# Fitting a nanobody to a DksA/TraR zinc finger protein

How does a binder cover a surface that is both oily and charged? Burying nonpolar side chains is favorable, but stripping water from a charge is costly unless a partner replaces it. A largely helical site on a DksA/TraR C4-type zinc finger domain-containing protein from Acidimicrobiia poses this problem to a 116-residue nanobody. All structures and binding outcomes here are computed, and none comes from an experiment.

Target sequence: MSALTVAKHRSNLEKLRAETEEGITALEVSYDELDPEEVASDVGAGEDEGGSEGDLTRFERDRIRARIGEERAFLELIDAAMERTKTKKWKNCTRCGEPIGDARLEALPATDLCVTCKANRGAW

Starting nanobody: QVQLVESGGGLVQPRGSLRLSCAASGFTSGDYLISWYRQAPGKEREMVSTINLASGSTNYSDSVKGRFTISRDNAKNTVYLHMNSLKPEDTAVYYCNAERGLSDPWGQGTQVTVSS

Backbone model:
Amino acid sequence: MSALTVAKHRSNLEKLRAETEEGITALEVSYDELDPEEVASDVGAGEDEGGSEGDLTRFERDRIRARIGEERAFLELIDAAMERTKTKKWKNCTRCGEPIGDARLEALPATDLCVTCKANRGAW
Amino acid sequence: QVQLVESGGGLVQPRGSLRLSCAASGFTSGDYLISWYRQAPGKEREMVSTINLASGSTNYSDSVKGRFTISRDNAKNTVYLHMNSLKPEDTAVYYCNAERGLSDPWGQGTQVTVSS
């Protein structure tokens, strides 16, 4: 078992970023496929009065938009972690300065907290 | 944002069993590391168990190894903590949280009380 290097860690962050962006793209496609104007035009061409499909489409689009928002926030965490790799303290908890741990950084490349500080975040 | 809701706590006798649920509101990423934490009165919150939803890998604190099991039901976006051989020192409020930081702040948790 070799120690986690900064080069490996940056590679892990880049992979995570690419996967997150790919996921956002897929969600954006799903969102666009549920375009309420396009769906409403298909339904509204008939005599239907506000169909249940239109309500379900808007509900599902709102769900997808919220998911996109969460994934974009995660991209910001990834980018912050990439910036930390430019320092000598990239393995260290930003709250207490203790090592985060290689296993934790491999599982959670974007984390900036050791387990102890994560557990007590509200106490600070 | 993702919200995680804990449930399933209660009063149980020593050596009893209990199952806690951590239900995701919104969505669950396959890259999430979901952890159970607990906080006893007057003590700091501590990690109990962790599951990686992508790999299925699990981890346990030494105090619960062999007694607790973490698992998932992807169909219901739910993570479970199966607690067996409960002891009075397991009495605490139990919280679940996503380690990616997307489910901050902490919720109210679910109380587990093991009678002495």
């Amino acid at each position: 078992m070799s120690a986690l290097t900064v080069a490996k860690h940056r590679s892990n962050l880049e992979k995570l970023r690419a996967e997150t962006e790919e996921g956002i793209t897929a969600l954006e496609v799903s969102y666009d496929e549920l375009d309420p104007e396009e769906v409403a035009s298909d339904v509204g061409a008939g005599e239907d009065e506000g169909g249940s499909e239109g309500d379900l489409t808007r509900f599902e689009r709102d769900r997808i938009r919220a998911r996109i928002g969460e994934e974009r926030a995660f991209l910001e965490l990834i980018d912050a972690a990439m910036e930390r790799t430019k320092t000598k303290k990239w393995k260290n908890c930003t709250r207490c300065g203790e090592p985060i741990g290689d296993a934790r950084l491999e599982a959670l490349p974007a984390t900036d907290l050791c387990v102890t500080c994560k557990a007590n975040r509200g106490a600070w | 944002q993702v919200q995680l809701v804990e449930s399933g706590g209660g009063l149980v006798q020593p050596r009893g069993s209990l199952r806690l649920s951590c239900a995701a509101s919104g969505f669950t990423s396959g890259d999430y590391l979901i952890s159970w934490y607990r906080q006893a009165p007057g003590k700091e919150r501590e990690m109990v168990s962790t599951i990686n939803l992508a790999s299925g890998s699990t981890n346990y604190s030494d105090s619960v190894k062999g007694r607790f099991t973490i698992s998932r039901d992807n169909a219901k976006n739910t993570v479970y903590l199966h607690m067996n051989s409960l002891k009075p020192e397991d009495t605490a409020v139990y919280y679940c949280n996503a380690e990616r930081g997307l489910s901050d702040p902490w919720g109210q948790g679910t109380q587990v009380t093991v009678s002495s």

Numbering runs sequentially along each chain, not by an antibody scheme. Each step alters the incumbent, the best design so far, and only an improvement replaces it. Substitutions always refer to the binder. The starting design has no reliably modelled position on the target.

## CDR1 and CDR3

Step 1. What does L33W, in CDR1, do?

Prediction: It impairs binding. Tryptophan is much bulkier than leucine, but neither design docks convincingly, so contacts cannot explain the loss.

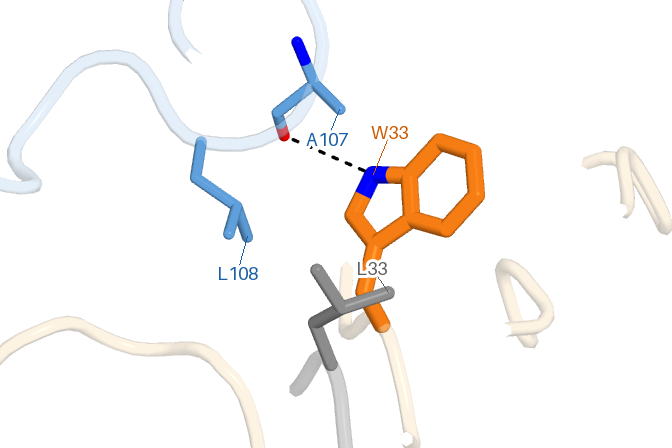
L33W near target A107 and L108, with the old side chain gray, the new one orange and target residues blue. These views use one predicted model apiece and draw its polar contacts as dashes; the description keeps to bonds found in a majority of the models.

Step 2. How do G26R and L33I in CDR1 fare with R100H in CDR3?

Prediction: Binding is essentially unchanged. The placement remains uncertain, which leaves little to learn about any of these positions, and the starting design stays.

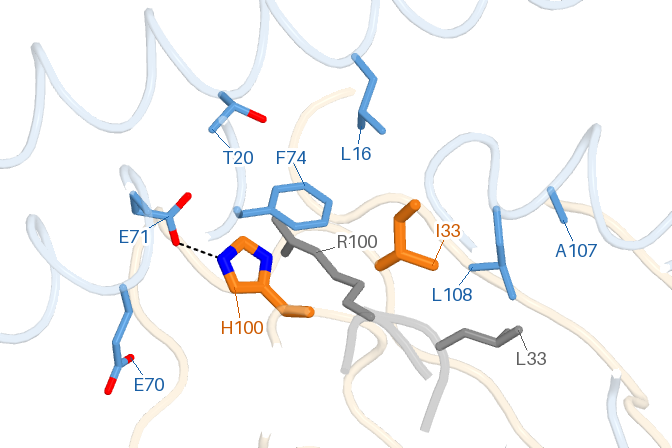
R100H and L33I, with target residues including E71, F74 and L108.

Step 3. What follows from D104N in CDR3?

Prediction: Binding improves, and this becomes the incumbent. A credible complex emerges, with N104 grazing target R121. Such a faint contact hardly explains the gain, though an amide may be easier than a charged carboxylate to bring into an interface.

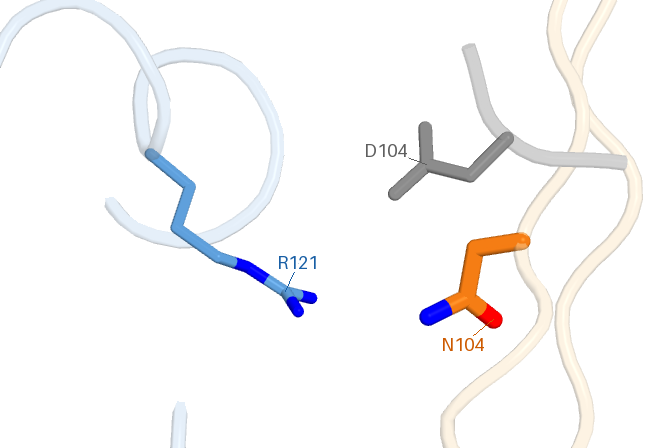
D104N beside target R121, with the old binder laid onto the new pose.

Step 4. What happens with R100K and N104S, both in CDR3?

Prediction: The pair improves binding and is carried forward. Binder R100 has a salt bridge to target E71 and rests on F74, but lies near the like charge of R67; K100 holds no lasting contact. S104 hydrogen-bonds to target K118. Elsewhere, binder L102 settles against target F74, while binder T28 loses its hydrogen bond to R67. The new contacts and relief of repulsion may both help, but the credit cannot be divided.

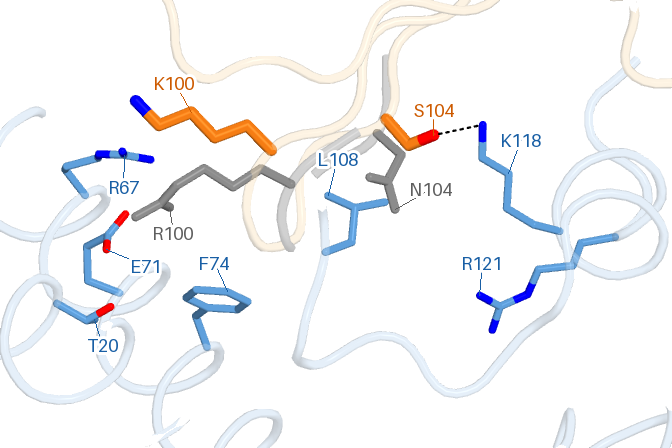
R100K and N104S, with target residues including R67, E71, F74 and K118.

## The surface around target A107 and K118

Step 5. What is the effect of N52Y in CDR2?

Prediction: It greatly impairs binding. N52 only brushes target A107, whereas tyrosine lies against target A103, R104 and A107. Broader contact is therefore no guarantee of a better fit, and the contacts alone do not explain the loss.

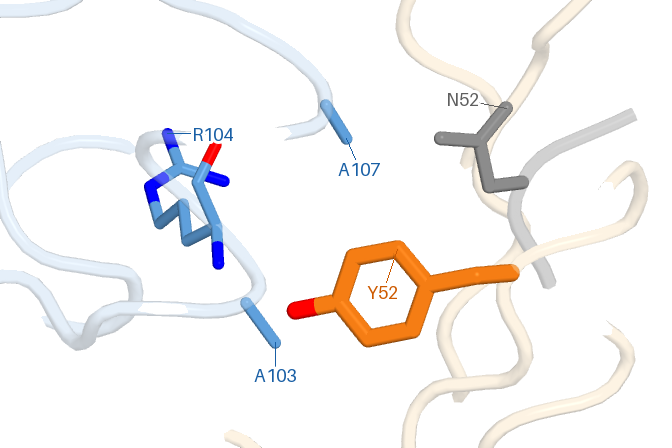
N52Y with target A103, R104 and A107.

Step 6. What comes of L33N with the CDR3 substitutions N97S and E99P?

Prediction: Binding is severely impaired, and no dependable complex forms. In the incumbent, L33 sits against target A107 and L108, N97 hydrogen-bonds to target K118, and E99 forms salt bridges with target R104 and K118. The substitutions make a nonpolar contact polar, shorten a hydrogen-bonding side chain and remove a complementary charge. Any could be responsible.

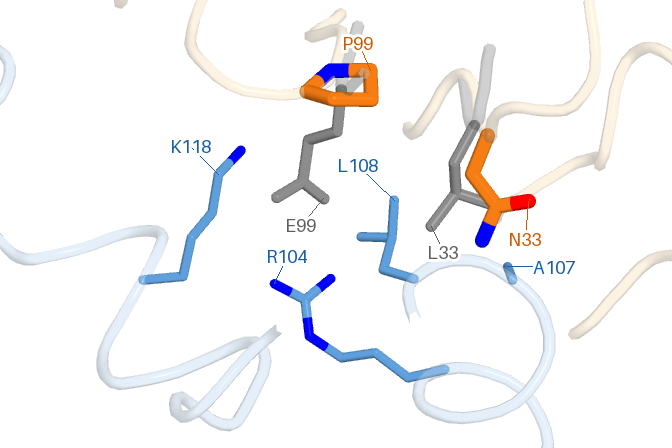
L33N and E99P laid onto the earlier design's pose, with target R104, A107, L108 and K118.

Step 7. How does N52A combined with S104D compare?

Prediction: This combination impairs binding. A52 keeps no steady hold on the target. D104 replaces serine's hydrogen bond with a salt bridge to target K118, binder K100 pairs with target E71, and binder T28 regains its bond to target R67. These attractive-looking contacts leave the loss unexplained, and either substitution could be its source.

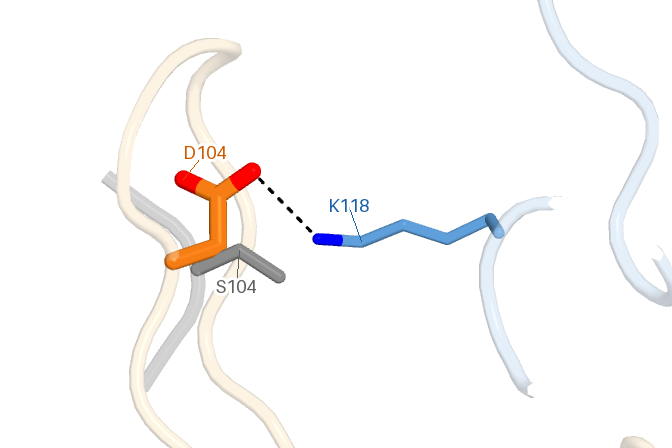
S104D beside target K118.

Step 8. What if L33K, N52Q and N97Y are made together?

Prediction: They impair binding sharply, leaving the nanobody's placement uncertain. Lysine brings a charge to the nonpolar spot at target A107 and L108, and tyrosine replaces the compact amide that bonds to target K118. Both are plausible causes, and the longer Q52 may contribute.

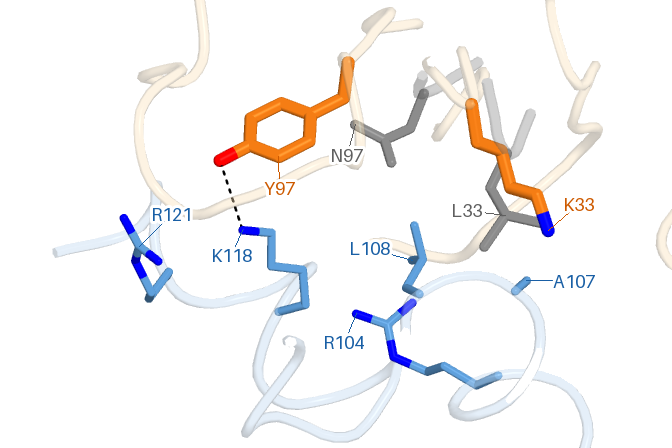
L33K and N97Y, with target residues including A107, L108 and K118.

## The nonpolar patches and their polar neighbors

Step 9. Where do L33H, E99D and L102F lead?

Prediction: Binding is heavily impaired, with no trustworthy arrangement of the chains. Histidine is more polar than L33. Aspartate keeps the charge of E99 but may fall short of target R104 and K118. Phenylalanine may fit poorly where L102 nestles against target A73, F74 and L77. These explanations cannot be separated here.

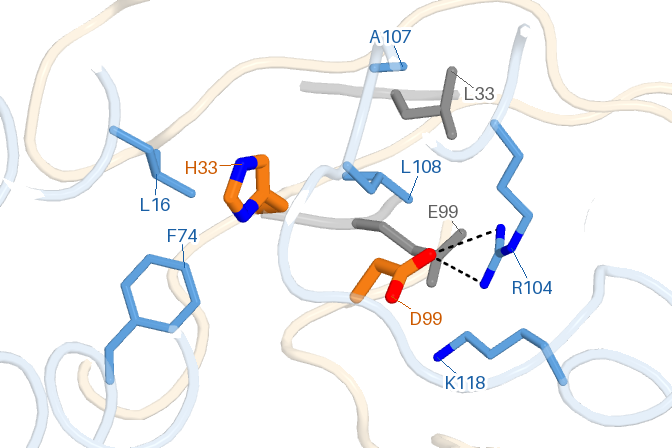
E99D and L33H, with target residues including R104, L108 and K118.

Step 10. What do L102T and S104V do to the design?

Prediction: They greatly impair binding, and the complex becomes ill-defined. Threonine offers less nonpolar surface to target A73, F74 and L77, while valine has no hydroxyl for target K118. Each side chain seems mismatched to its neighbors, though neither is isolated.

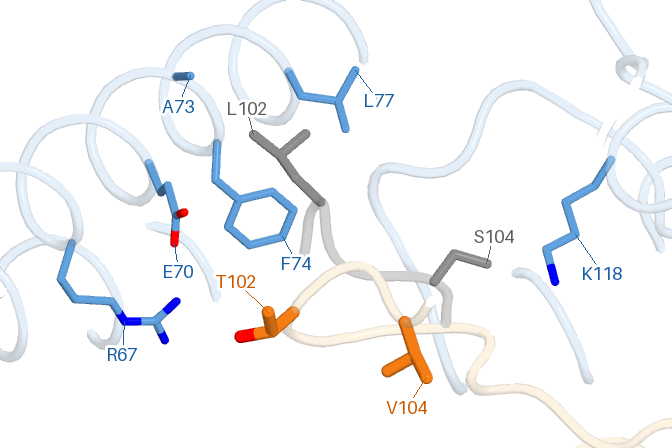
L102T and S104V laid onto the earlier design's pose, with target residues including F74, L77 and K118.

Step 11. What does N52A do alone?

Prediction: Binding is strongly impaired. Alanine skims target A107 just as asparagine does, so the contacts give no reason. Since both a larger and a smaller residue fare badly, N52 may help shape CDR2. The milder loss in step 7 suggests that S104D partly offsets N52A.

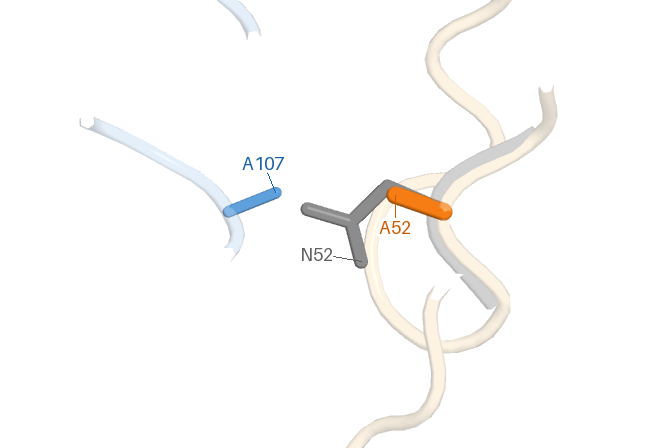
N52A beside target A107.

Step 12. And S104L alone?

Prediction: It impairs binding severely, and the nanobody no longer docks reliably. Leucine cannot accept the hydrogen bond from target K118 and is considerably larger than serine. A small polar group probably suits this spot better.

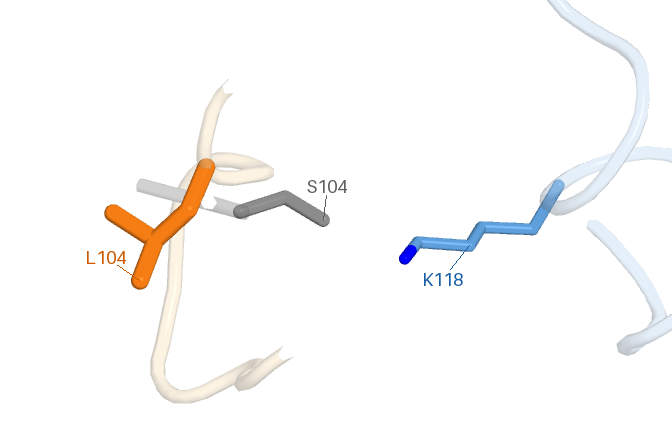
S104L beside target K118.

Step 13. How does L33I fare by itself?

Prediction: It greatly impairs binding. Isoleucine meets the same target residues, A107 and L108, so a difference in shape is the likely cause: it branches closer to the backbone. The neutral result in step 2 includes this substitution, but in a design without a defined interface to disturb.

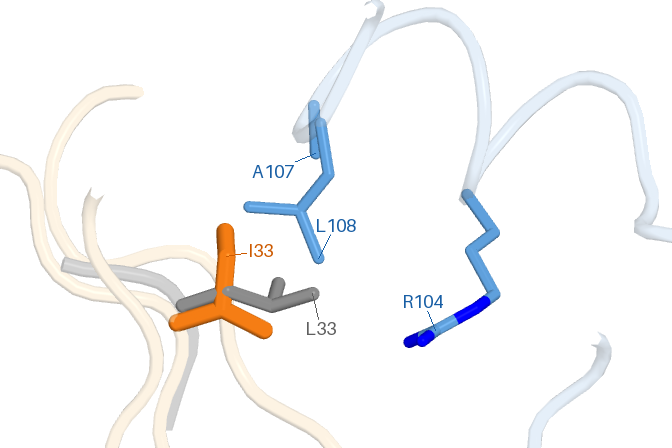
L33I with target R104, A107 and L108.

Step 14. What results from L33F with S104Q?

Prediction: Binding is sharply impaired. The nanobody adopts a different pose, in which F33 keeps target L108, leaves A107 and reaches L16 and F74. Q104 finds no stable partner in place of serine's bond to target K118. Either larger side chain could be driving the shift.

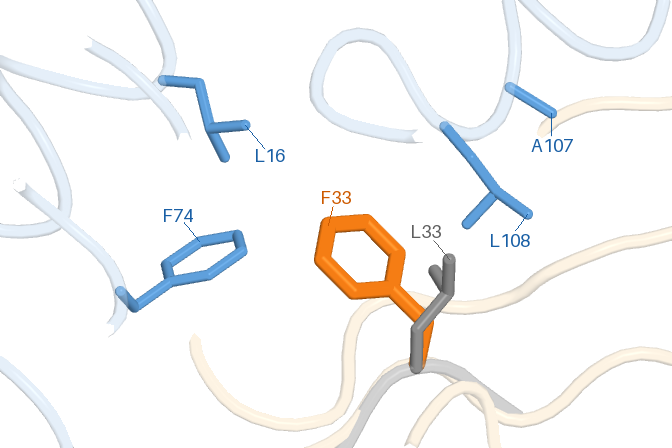
L33F with target L16, F74, A107 and L108, the old binder laid onto the new pose.

## CDR3 and the helix bearing target E70 and E71

Step 15. What do K100R, G101R and S103R bring about in CDR3?

Prediction: Together they improve binding, giving a new incumbent. Where G101 only grazes target F74, R101 lies against the ring, forms a salt bridge with target E71 and hydrogen-bonds to target T20. Binder R103 pairs with target E70, whereas S103 has no steady partner. Position 100 makes no lasting contact before or after. The contacts point to R101 and R103, whose long, positive side chains suit this acidic patch, but neither is tested alone.

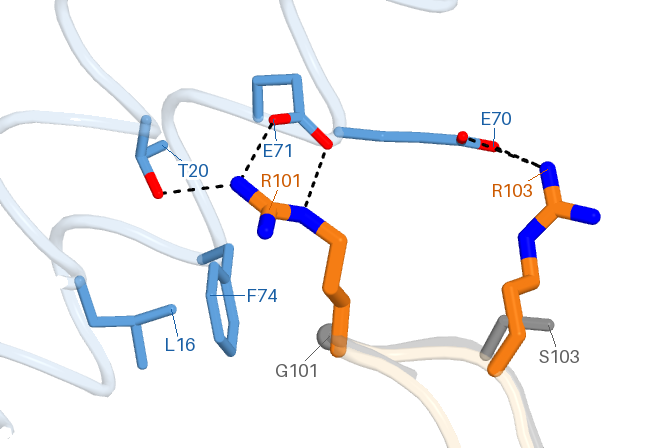
G101R and S103R, with target residues including T20, E70, E71 and F74.

Step 16. How does the design respond to R101Y and S104G?

Prediction: Binding is greatly impaired, and the docking turns unreliable. Tyrosine could in principle stack on target F74, but lacks the charge to pair with E71. Glycine removes the hydroxyl that bonds to target K118 and loosens the backbone. Either loss may matter.

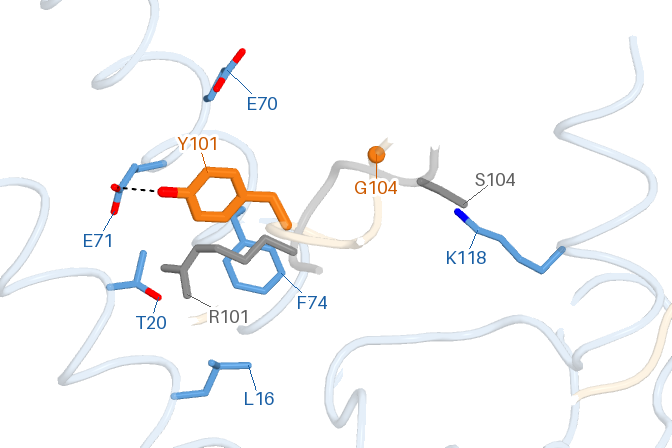
R101Y and S104G, with target residues including E71, F74 and K118.

Step 17. What of N59M in CDR2 with E99Q and R103N?

Prediction: These impair binding severely, leaving no well-defined complex. N59 has only a glancing contact with target A103. The other substitutions neutralize the binder's side of the salt bridges from E99 to target R104 and from R103 to target E70. Lost charge pairing is the likelier explanation, although methionine cannot be ruled out.

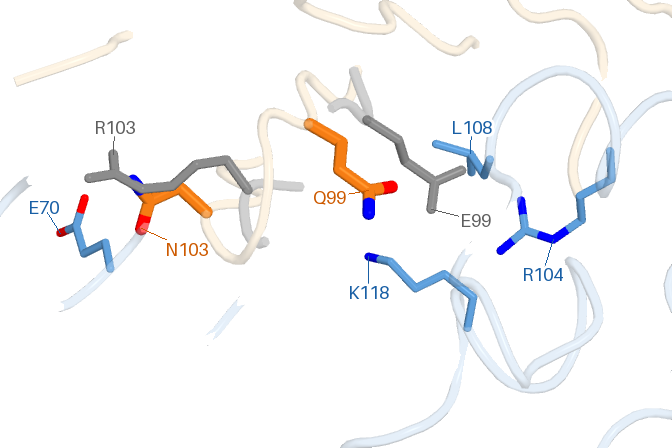
E99Q and R103N, with target E70, R104, L108 and K118.

## The whole interface

The best design is that of step 15, with a confidently modelled interface and far better predicted binding than the start. It carries G101R, S103R and D104S, with position 100 back at its original arginine.

Final nanobody: QVQLVESGGGLVQPRGSLRLSCAASGFTSGDYLISWYRQAPGKEREMVSTINLASGSTNYSDSVKGRFTISRDNAKNTVYLHMNSLKPEDTAVYYCNAERRLRSPWGQGTQVTVSS

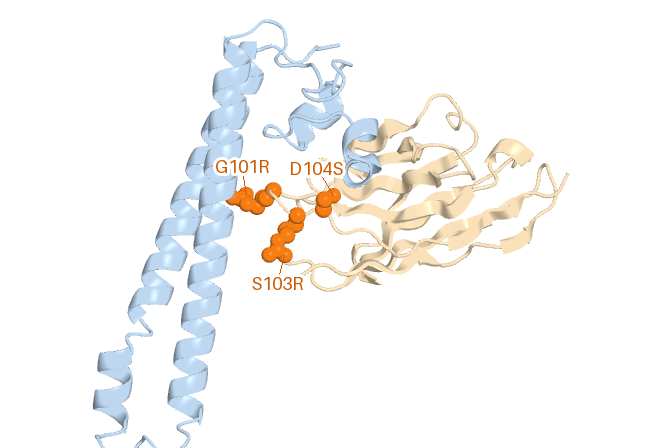
The final complex, with the target pale blue, the binder pale orange and side chains that differ from the start as orange spheres.

The predictions favor a CDR3 that matches the target's charges locally. Arginines at binder positions 101 and 103 face target E71 and E70, while glutamate at 99 pairs with target R104. Compact polar side chains, N97 and S104, hydrogen-bond to target K118.

For the nonpolar patches, the models favor leucine: binder L102 against target A73, F74 and L77, and binder L33 against target A107 and L108. The framework extends the interface, although no step varies it. Binder Y37, M47 and W106 cover target V115 and A119 between them, E44 rests against target N120, and R45 contacts A119 and makes a backbone hydrogen bond to N120.

The predictions argue most directly against isoleucine at binder position 33, leucine at 104, and tyrosine or alanine in place of N52. Evidence from combined substitutions also discourages removing the paired charges or making the leucine positions polar. Throughout, side chains of suitable shape and polarity are favored over those that merely touch more of the target.